Editing a nanobody against a DUF29 domain-containing protein

The target is a DUF29 domain-containing protein from Chroococcales: MQVEELKQLYDQDFVLWIERTTEQIRRGEIKNLDWEHLLTEIEDLGREQRNQVESYLIQTVKHLLMYQYWLTEKGNCGRGWADEIDNFRLELEILFQSKTLYNYGASRLDIIYDKAKRSVIKKTGLSVDRFPQVCPYTFAEIIDFDFLPV

The starting nanobody, numbered sequentially along its chain, is: EVQLVESGGGVVQPGGSLRLSCAASGFTFSDYQMYWYRQAAGIERELIASISGLGNAYYVDSVKGRFTISRDNSENTMYLQMNSLRAEDTGLYYCAARNLFTPRSEPGGPPLYWGQGTLVTVSS

Backbone model:
């Protein structure tokens, strides 16, 4: 199959494009690969995993903030929030088998905190002044199964 | 002993530019999250930007697009490039640092380490 035909296949039948590209690679036919689309798909996979890390970290920090600062609801909801934090930490443990994703998550902490804080303020109606300007938790604490704020 | 020393403050006209520096010593610089804060007269210090050891930057909305934070881990120095300065940017600018990877050993955790500040005045 010519490269131009393979490039057209990408938009017409993505699964068949994958099968033909995989077969080309297994046969060592490197010169005729659709490198442009292949690089795009590899980059998209990495982006999706980074998005998952960020999403779970935002949820973890959001629930830590509710546990620490939403005191009127803590008595009724605190156990449920702690259970959710455990679930998010389990998902993060799986993803963080990759050192690259671990380092990515740590490097994004201030952005993650800003997003989590904005979400908590919207959900709770609490004043922005109730929350620290910088994340009150270290990255180590966020992912530590034994950590809940007092 | 952690030490942070700011420099580069001064007086500029609105629309002008300044570059602040923060020289760090007494710790492994690349392990630390670095911050710029500013304090206007009579107001609490406010976070304006941060940068991770890997170079990922965060900015508050009031400085996005105008300020650029950067770091040089080989020289143990963080920078703040401030462009399109406005009168409300006037204040004392502080460098701050903390290690995100050390678990807490005390309630409230380890505090930010602070520099002494460098004064920026934007006057027409």
């Amino acid at each position: 199959m010519q490269v131009e035909e393979l490039k057209q296949l990408y938009d017409q039948d993505f699964v068949l494009w994958i099968e033909r590209t995989t077969e080309q690679i297994r046969r060592g036919e490197i010169k005729n690969l659709d490198w442009e689309h292949l690089l795009t798909e590899i980059e998209d996979l990495g982006r999706e995993q980074r998005n998952q890390v960020e999403s779970y970290l935002i949820q973890t920090v959001k629930h830590l903030l509710m546990y620490q600062y939403w005191l009127t609801e803590k008595g009724n909801c605190g156990r449920g929030w702690a259970d959710e934090i455990d679930n998010f930490r389990l998902e993060l443990e799986i993803l963080f088998q990759s050192k690259t994703l671990y380092n990515y998550g740590a490097s994004r902490l201030d952005i993650i905190y800003d997003k989590a804080k904005r979400s908590v303020i919207k959900k709770t109606g609490l004043s922005v002044d109730r929350f620290p300007q910088v994340c009150p938790y270290t990255f180590a604490e966020i992912i530590d199964f034994d950590f809940l704020p007092v | 002993e952690v030490q942070l020393v700011e420099s580069g403050g001064g007086v500029v006209q609105p629309g002008g530019s300044l570059r602040l520096s923060c020289a760090a010593s007494g710790f492994t610089f690349s392990d630390y999250q670095m911050y710029w804060y500013r304090q206007a007269a009579g107001i609490e210090r406010e976070l304006i930007a941060s940068i991770s050891g890997l170079g990922n930057a965060y900015y508050v909305d009031s400085v996005k697009g105008r300020f650029t934070i950067s770091r040089d881990n080989s020289e143990n120095t963080m920078y703040l490039q401030m462009n399109s300065l406005r009168a409300e940017d006037t204040g004392l600018y502080y460098c701050a640092a903390r290690n995100l990877f050390t678990p807490r050993s005390e309630p409230g955790g380890p505090p930010l380490y602070w520099g002494q500040g460098t004064l920026v005045t934007v006057s027409s």

Every structure and binding outcome here is predicted by computation, and none has been measured.

Trial 1. The binder's L100, in CDR3, rests against target L109 and forms backbone-to-backbone hydrogen bonds with target F139 and A140. If we make L100G, do we lose affinity?

Prediction: Yes, predicted affinity falls sharply, and leucine stays. The variant has no reliable placement on the target. Glycine probably removes hydrophobic packing and loosens the backbone that makes those bonds.

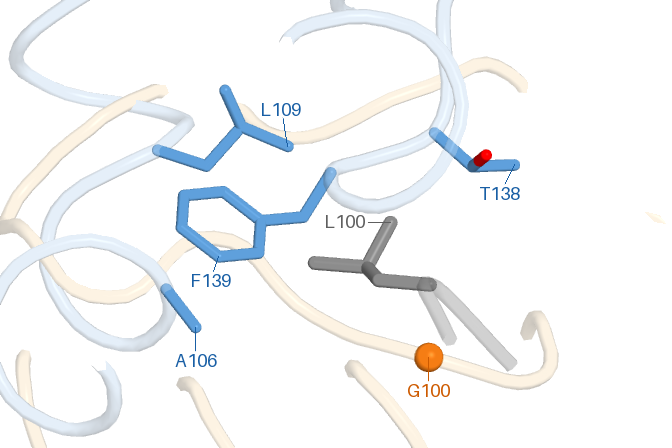
L100G on the earlier pose, with the old side chain gray, the new residue orange, and target A106, L109, T138 and F139 blue. Dashes in these pictures mark polar contacts in a single prediction; a bond that most other predictions lack is treated as absent in the text.

Trial 2. In CDR2, the binder's S50 hydrogen-bonds to target D110. If S50R were adopted, would it be worth keeping?

Prediction: No, modelled binding declines steeply, and no convincing complex forms. Arginine could in principle pair with aspartate, but it is probably too large for the space serine occupies.

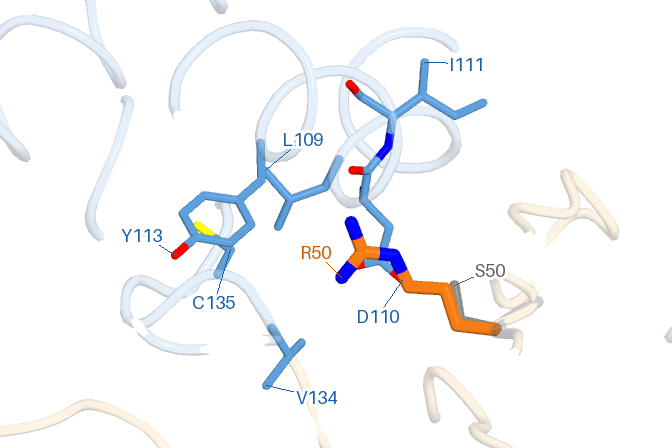
S50R on the earlier pose, near target D110, Y113 and V134.

Trial 3. The binder's R104, in CDR3, lies against target E141 and forms a salt bridge with it. Does R104P retain, exceed or fall short of the binding of the best design so far?

Prediction: It falls far short in computed binding and is dropped. Its position on the target is uncertain. Proline carries no charge and restricts the backbone, and either could be responsible.

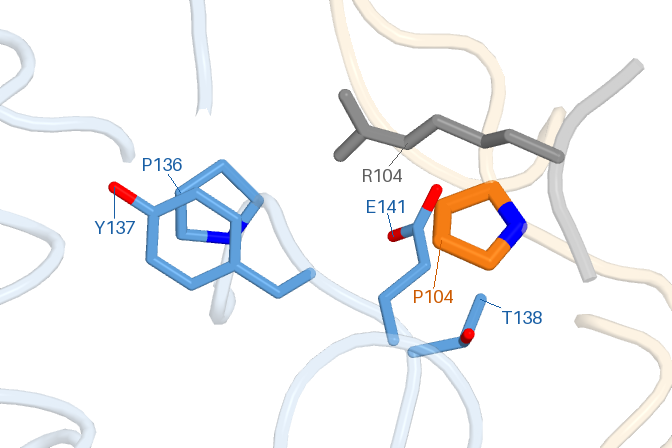
R104P on the earlier pose, near target T138 and E141.

Trial 4. The binder's R98, also in CDR3, hydrogen-bonds to the backbone of target C135. Does R98T reduce affinity?

Prediction: Yes, it greatly reduces expected affinity, so arginine remains. No dependable bound structure emerges. Threonine can form hydrogen bonds but is probably too short to reach this target loop.

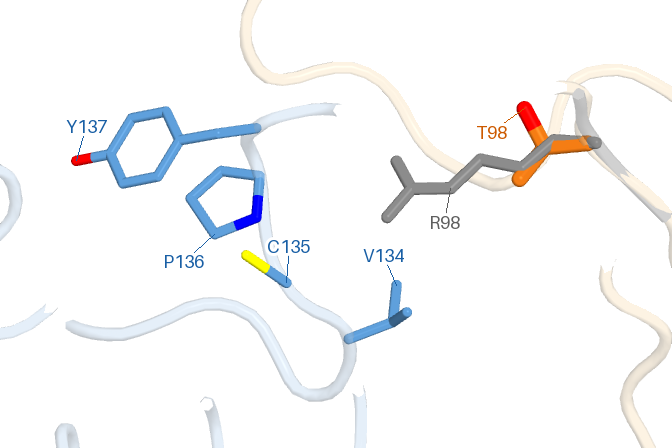
R98T on the earlier pose, beside target V134, C135 and P136.

Trial 5. Consider L100N, which replaces the binder leucine that touches target L109 and bonds to the backbone of F139 and A140. Does binding drop?

Prediction: Yes, predicted binding drops heavily, leaving no trustworthy contacts to inspect, and the edit is discarded. Asparagine is close to leucine in size but polar, which suggests that the site needs hydrophobic character as well as bulk.

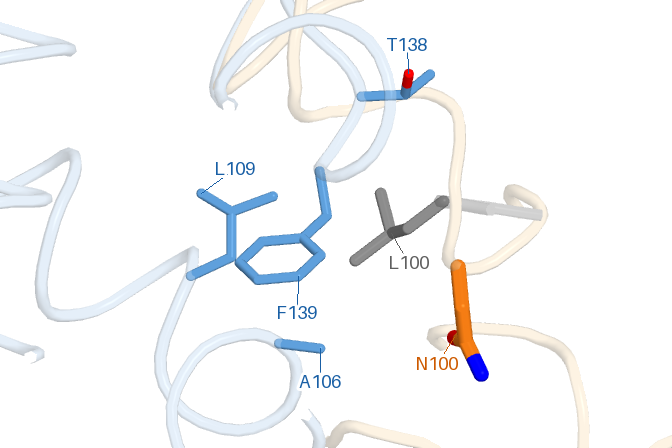
L100N on the earlier pose, near target A106, L109 and F139.

Trial 6. The binder's N56, in CDR2, sits against target S107 and hydrogen-bonds to it. If we make N56T, do we lose affinity?

Prediction: No, we gain predicted affinity, and N56T joins the best design so far. Threonine touches and hydrogen-bonds to S107 as asparagine did, so the contacts do not explain the gain. Its less flexible side chain may be easier to hold against the target helix.

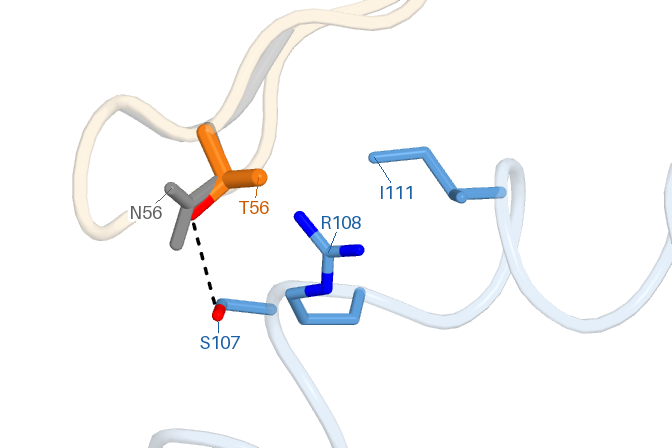
N56T beside target S107, R108 and I111.

Trial 7. With T56 in place, the binder's L100 still meets target L109 and shares a backbone hydrogen bond with F139. Would L100K be worth keeping?

Prediction: No, computed binding declines severely, and the nanobody finds no clear position. Lysine has a long hydrocarbon stem, but its charged tip is probably costly to bury beside a target leucine.

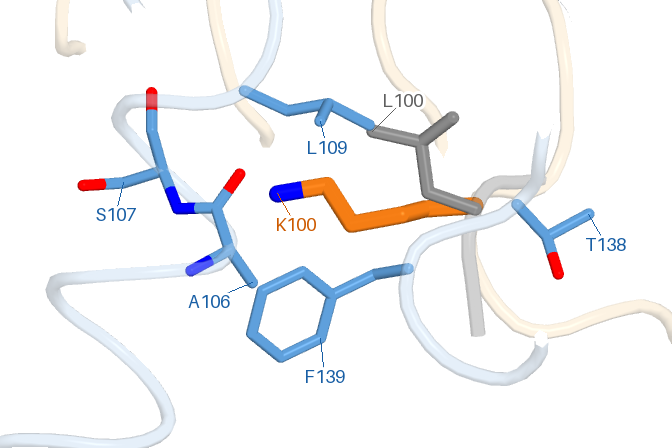
L100K on the earlier pose, among target A106, L109 and F139.

Trial 8. The binder's Y58, in CDR2, lies across target D110, I111 and D114 and hydrogen-bonds to D114. Does Y58H match, exceed or fall short of the best design so far?

Prediction: Its modelled binding falls far short, so tyrosine stays. The bound arrangement is unresolved. The smaller histidine ring probably covers less of the helix and cannot reach D114 as the tyrosine hydroxyl does.

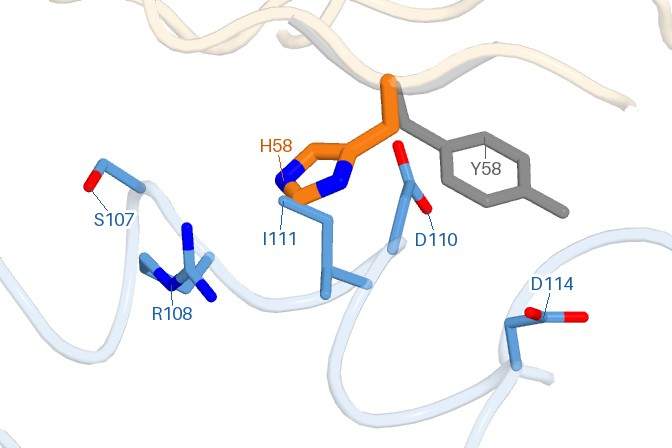
Y58H on the earlier pose, near target D110, I111 and D114.

Trial 9. The binder's R104 still leans on target E141 and makes a salt bridge with it. Does R104Y reduce affinity?

Prediction: Yes, predicted affinity is much lower, no credible complex appears, and the edit is rejected. Tyrosine offers bulk without proline's backbone restriction, so the loss with both points toward a need for positive charge near this acidic patch.

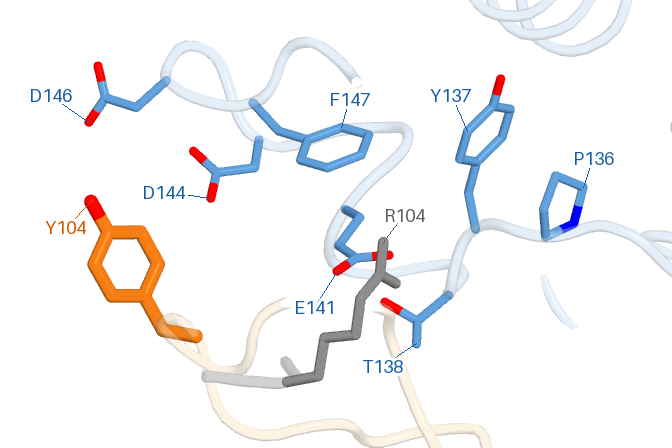
R104Y on the earlier pose, near target E141, D144 and D146.

Trial 10. In CDR2, the binder's S52 is tucked against target S107. Judge the S52F variant: does binding drop?

Prediction: Yes, expected binding drops a long way, and serine is kept. The variant cannot be placed with confidence. A phenyl ring probably crowds the target helix where the binder approaches it closely.

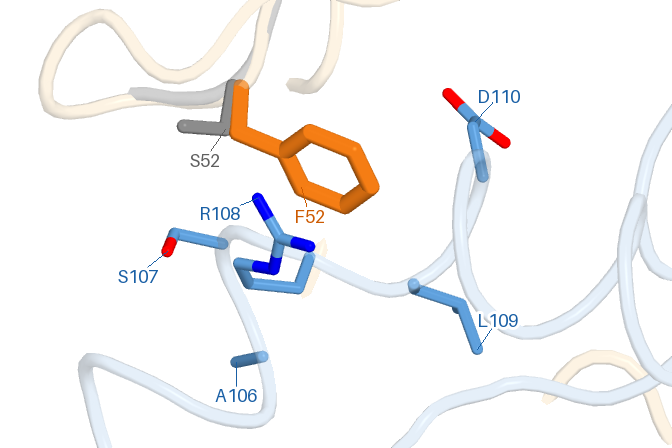
S52F on the earlier pose, beside target A106, S107 and D110.

Trial 11. The binder's P110, in CDR3, rests on target T138. If we make P110F, do we lose affinity?

Prediction: Yes, computed affinity falls steeply, with no settled binding geometry, so proline remains. Its compact, rigid ring may help shape CDR3, whereas phenylalanine frees the backbone and demands more room.

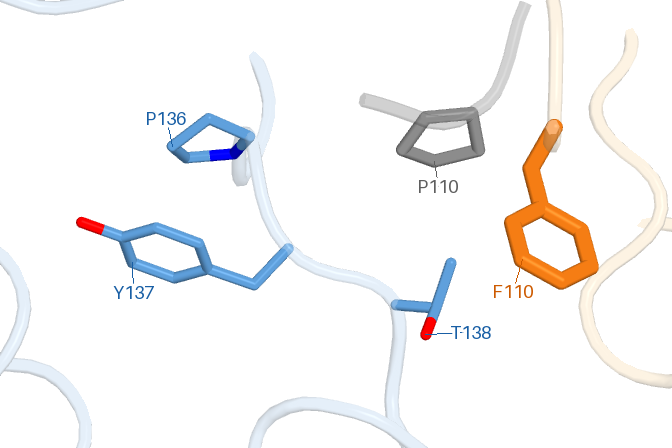
P110F on the earlier pose, beside target P136, Y137 and T138.

Trial 12. The neighbouring binder residue, G109, only grazes target P136. If G109R were adopted, would it be worth keeping?

Prediction: No, predicted binding declines greatly, and no reliable interface forms. A light contact need not mean spare room: arginine may collide with the target loop, or CDR3 may need a bend that glycine makes most easily.

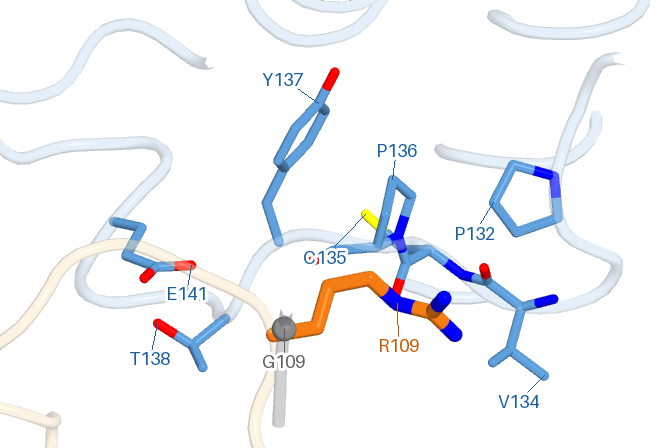
G109R on the earlier pose, near target P136, Y137 and E141.

Trial 13. The binder's L54, in CDR2, contacts target N103 and S107. Does L54D retain, exceed or fall short of the binding of the best design so far?

Prediction: It exceeds it in modelled binding and is carried forward alongside N56T. D54 gives up leucine's packing and hydrogen-bonds to target S107, while the binder's T56 loses its own bond to that serine. Aspartate plausibly suits this polar spot better than leucine, although the hydrogen bond is traded rather than added.

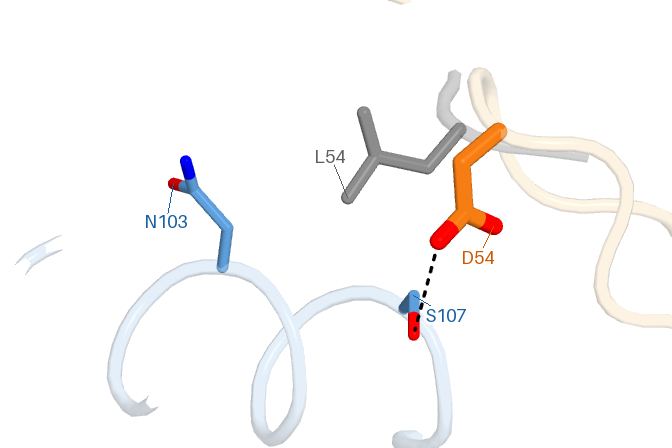
L54D beside target N103 and S107.

Trial 14. In the updated design, the binder's L100 keeps its contact with target L109 and its backbone bond to F139. Does L100I reduce affinity?

Prediction: No, predicted affinity is about the same, and the best design so far keeps leucine. I100 nestles against target A106, L109 and F139 and makes backbone hydrogen bonds with F139 and A140, but the added contacts bring no clear gain. Set beside glycine, asparagine and lysine, this suggests that a hydrophobic side chain of about leucine's size is what matters.

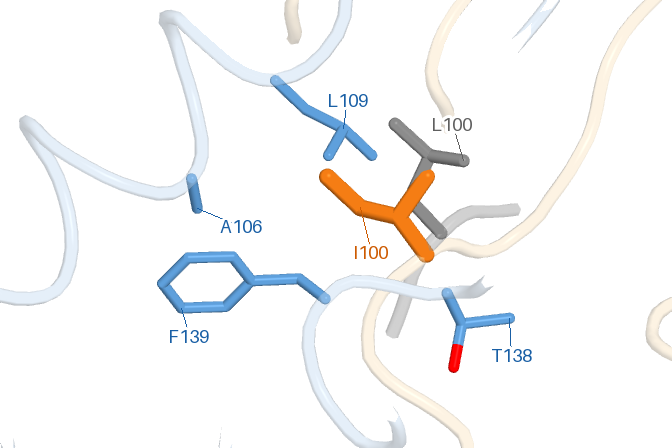
L100I among target A106, L109, T138 and F139.

Trial 15. The binder's S52 continues to sit against target S107. With S52R, does binding drop?

Prediction: Yes, computed binding drops sharply, without a well-defined complex, and the edit is set aside. Arginine and phenylalanine differ in chemistry but are both large, so lack of space is the likeliest shared cause.

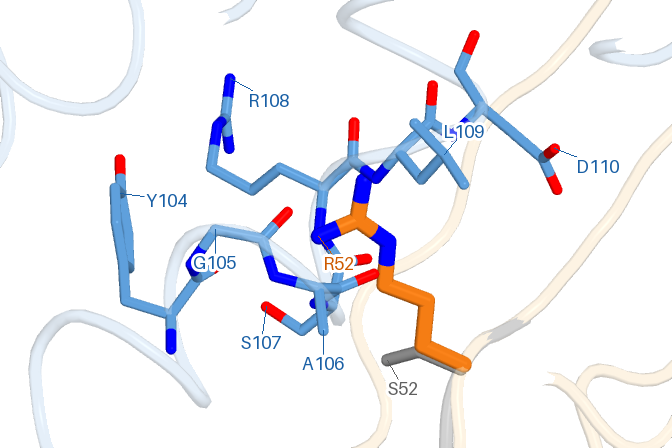
S52R on the earlier pose, near target A106, S107 and D110.

Trial 16. In the best design so far, the binder's R104 now makes its salt bridge with target D144. If we make R104P in this setting, do we lose affinity?

Prediction: Yes, expected affinity again falls a long way, and arginine stays. This time the variant can be placed, with P104 against target E141 and the salt bridge gone. Packing alone apparently cannot replace the charge pairing, though a stiffer loop may also contribute.

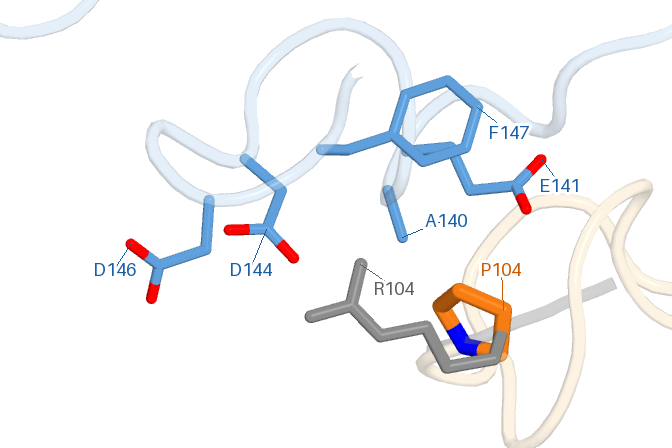
R104P near target A140, E141 and D144.

Trial 17. The binder's F101, in CDR3, presses against target Y102 and A106. Would F101V be worth keeping for binding purposes?

Prediction: Not especially; modelled binding barely changes, and phenylalanine is retained. V101 only brushes target Y102, A106, F139 and A140. Since the looser contact costs so little, the aromatic ring is probably not a main support of the interface.

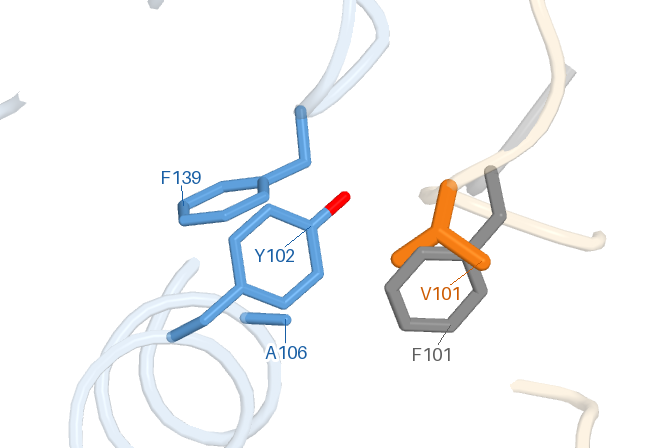
F101V near target Y102, A106 and F139.

Trial 18. The binder's R98 now forms a salt bridge with target D110, lies along V134 and hydrogen-bonds to the backbone of C135. Does R98M match, exceed or fall short of the best design so far?

Prediction: It falls far short in predicted binding, gives no dependable bound structure and is not adopted. Methionine is long enough to offer packing but lacks arginine's charge and hydrogen-bond donors. Together with R98T, this suggests that the charged tip is the important part.

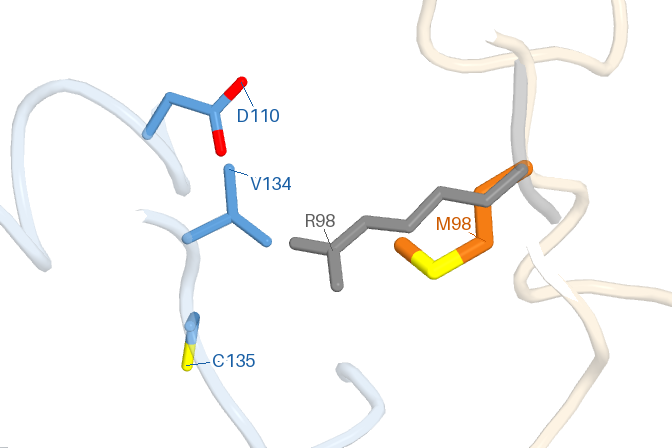
R98M on the earlier pose, near target D110, V134 and C135.

The best design overall carries N56T and L54D. Its interface is confidently modelled, and it is predicted to bind far better than the starting nanobody.

Its sequence is: EVQLVESGGGVVQPGGSLRLSCAASGFTFSDYQMYWYRQAAGIERELIASISGDGTAYYVDSVKGRFTISRDNSENTMYLQMNSLRAEDTGLYYCAARNLFTPRSEPGGPPLYWGQGTLVTVSS

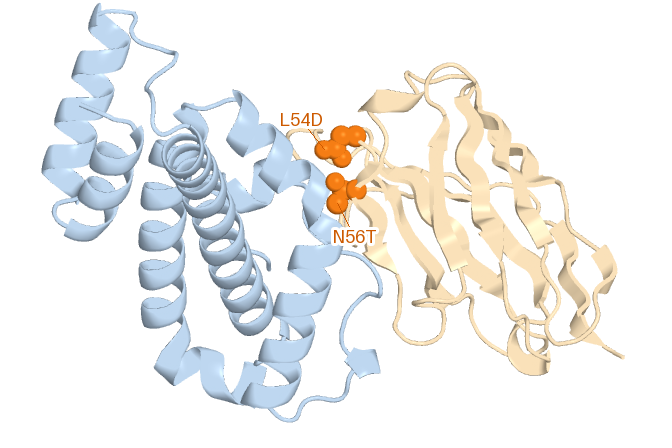
The final complex, with the target pale blue, the binder pale orange, and the side chains changed by L54D and N56T as orange spheres.

The predictions favor a binder that meets this target's acidic residues with positive charges and hydrogen-bond donors. Arginine is preferred at binder position 98, reaching target D110 and the C135 backbone, and at 104, pairing with target E141 or D144. Tyrosine at 58 covers the helix and bonds to target D114. The binder's Q33, Y35 and S50 also hydrogen-bond to target D110. Its framework residues R45 and L47 meet target Q133, and its D61 pairs with target R118, though no trial tests these framework contacts.

At binder position 100, the predictions favor leucine or isoleucine against target L109, while 101 accepts either phenylalanine or valine. Around target S107 they favor small polar side chains: serine at 52, aspartate at 54 and threonine at 56. They argue against bulky replacements at binder positions 50, 52, 109 and 110, glycine or a polar or charged residue at 100, histidine at 58, and giving up the arginine at 98 or 104.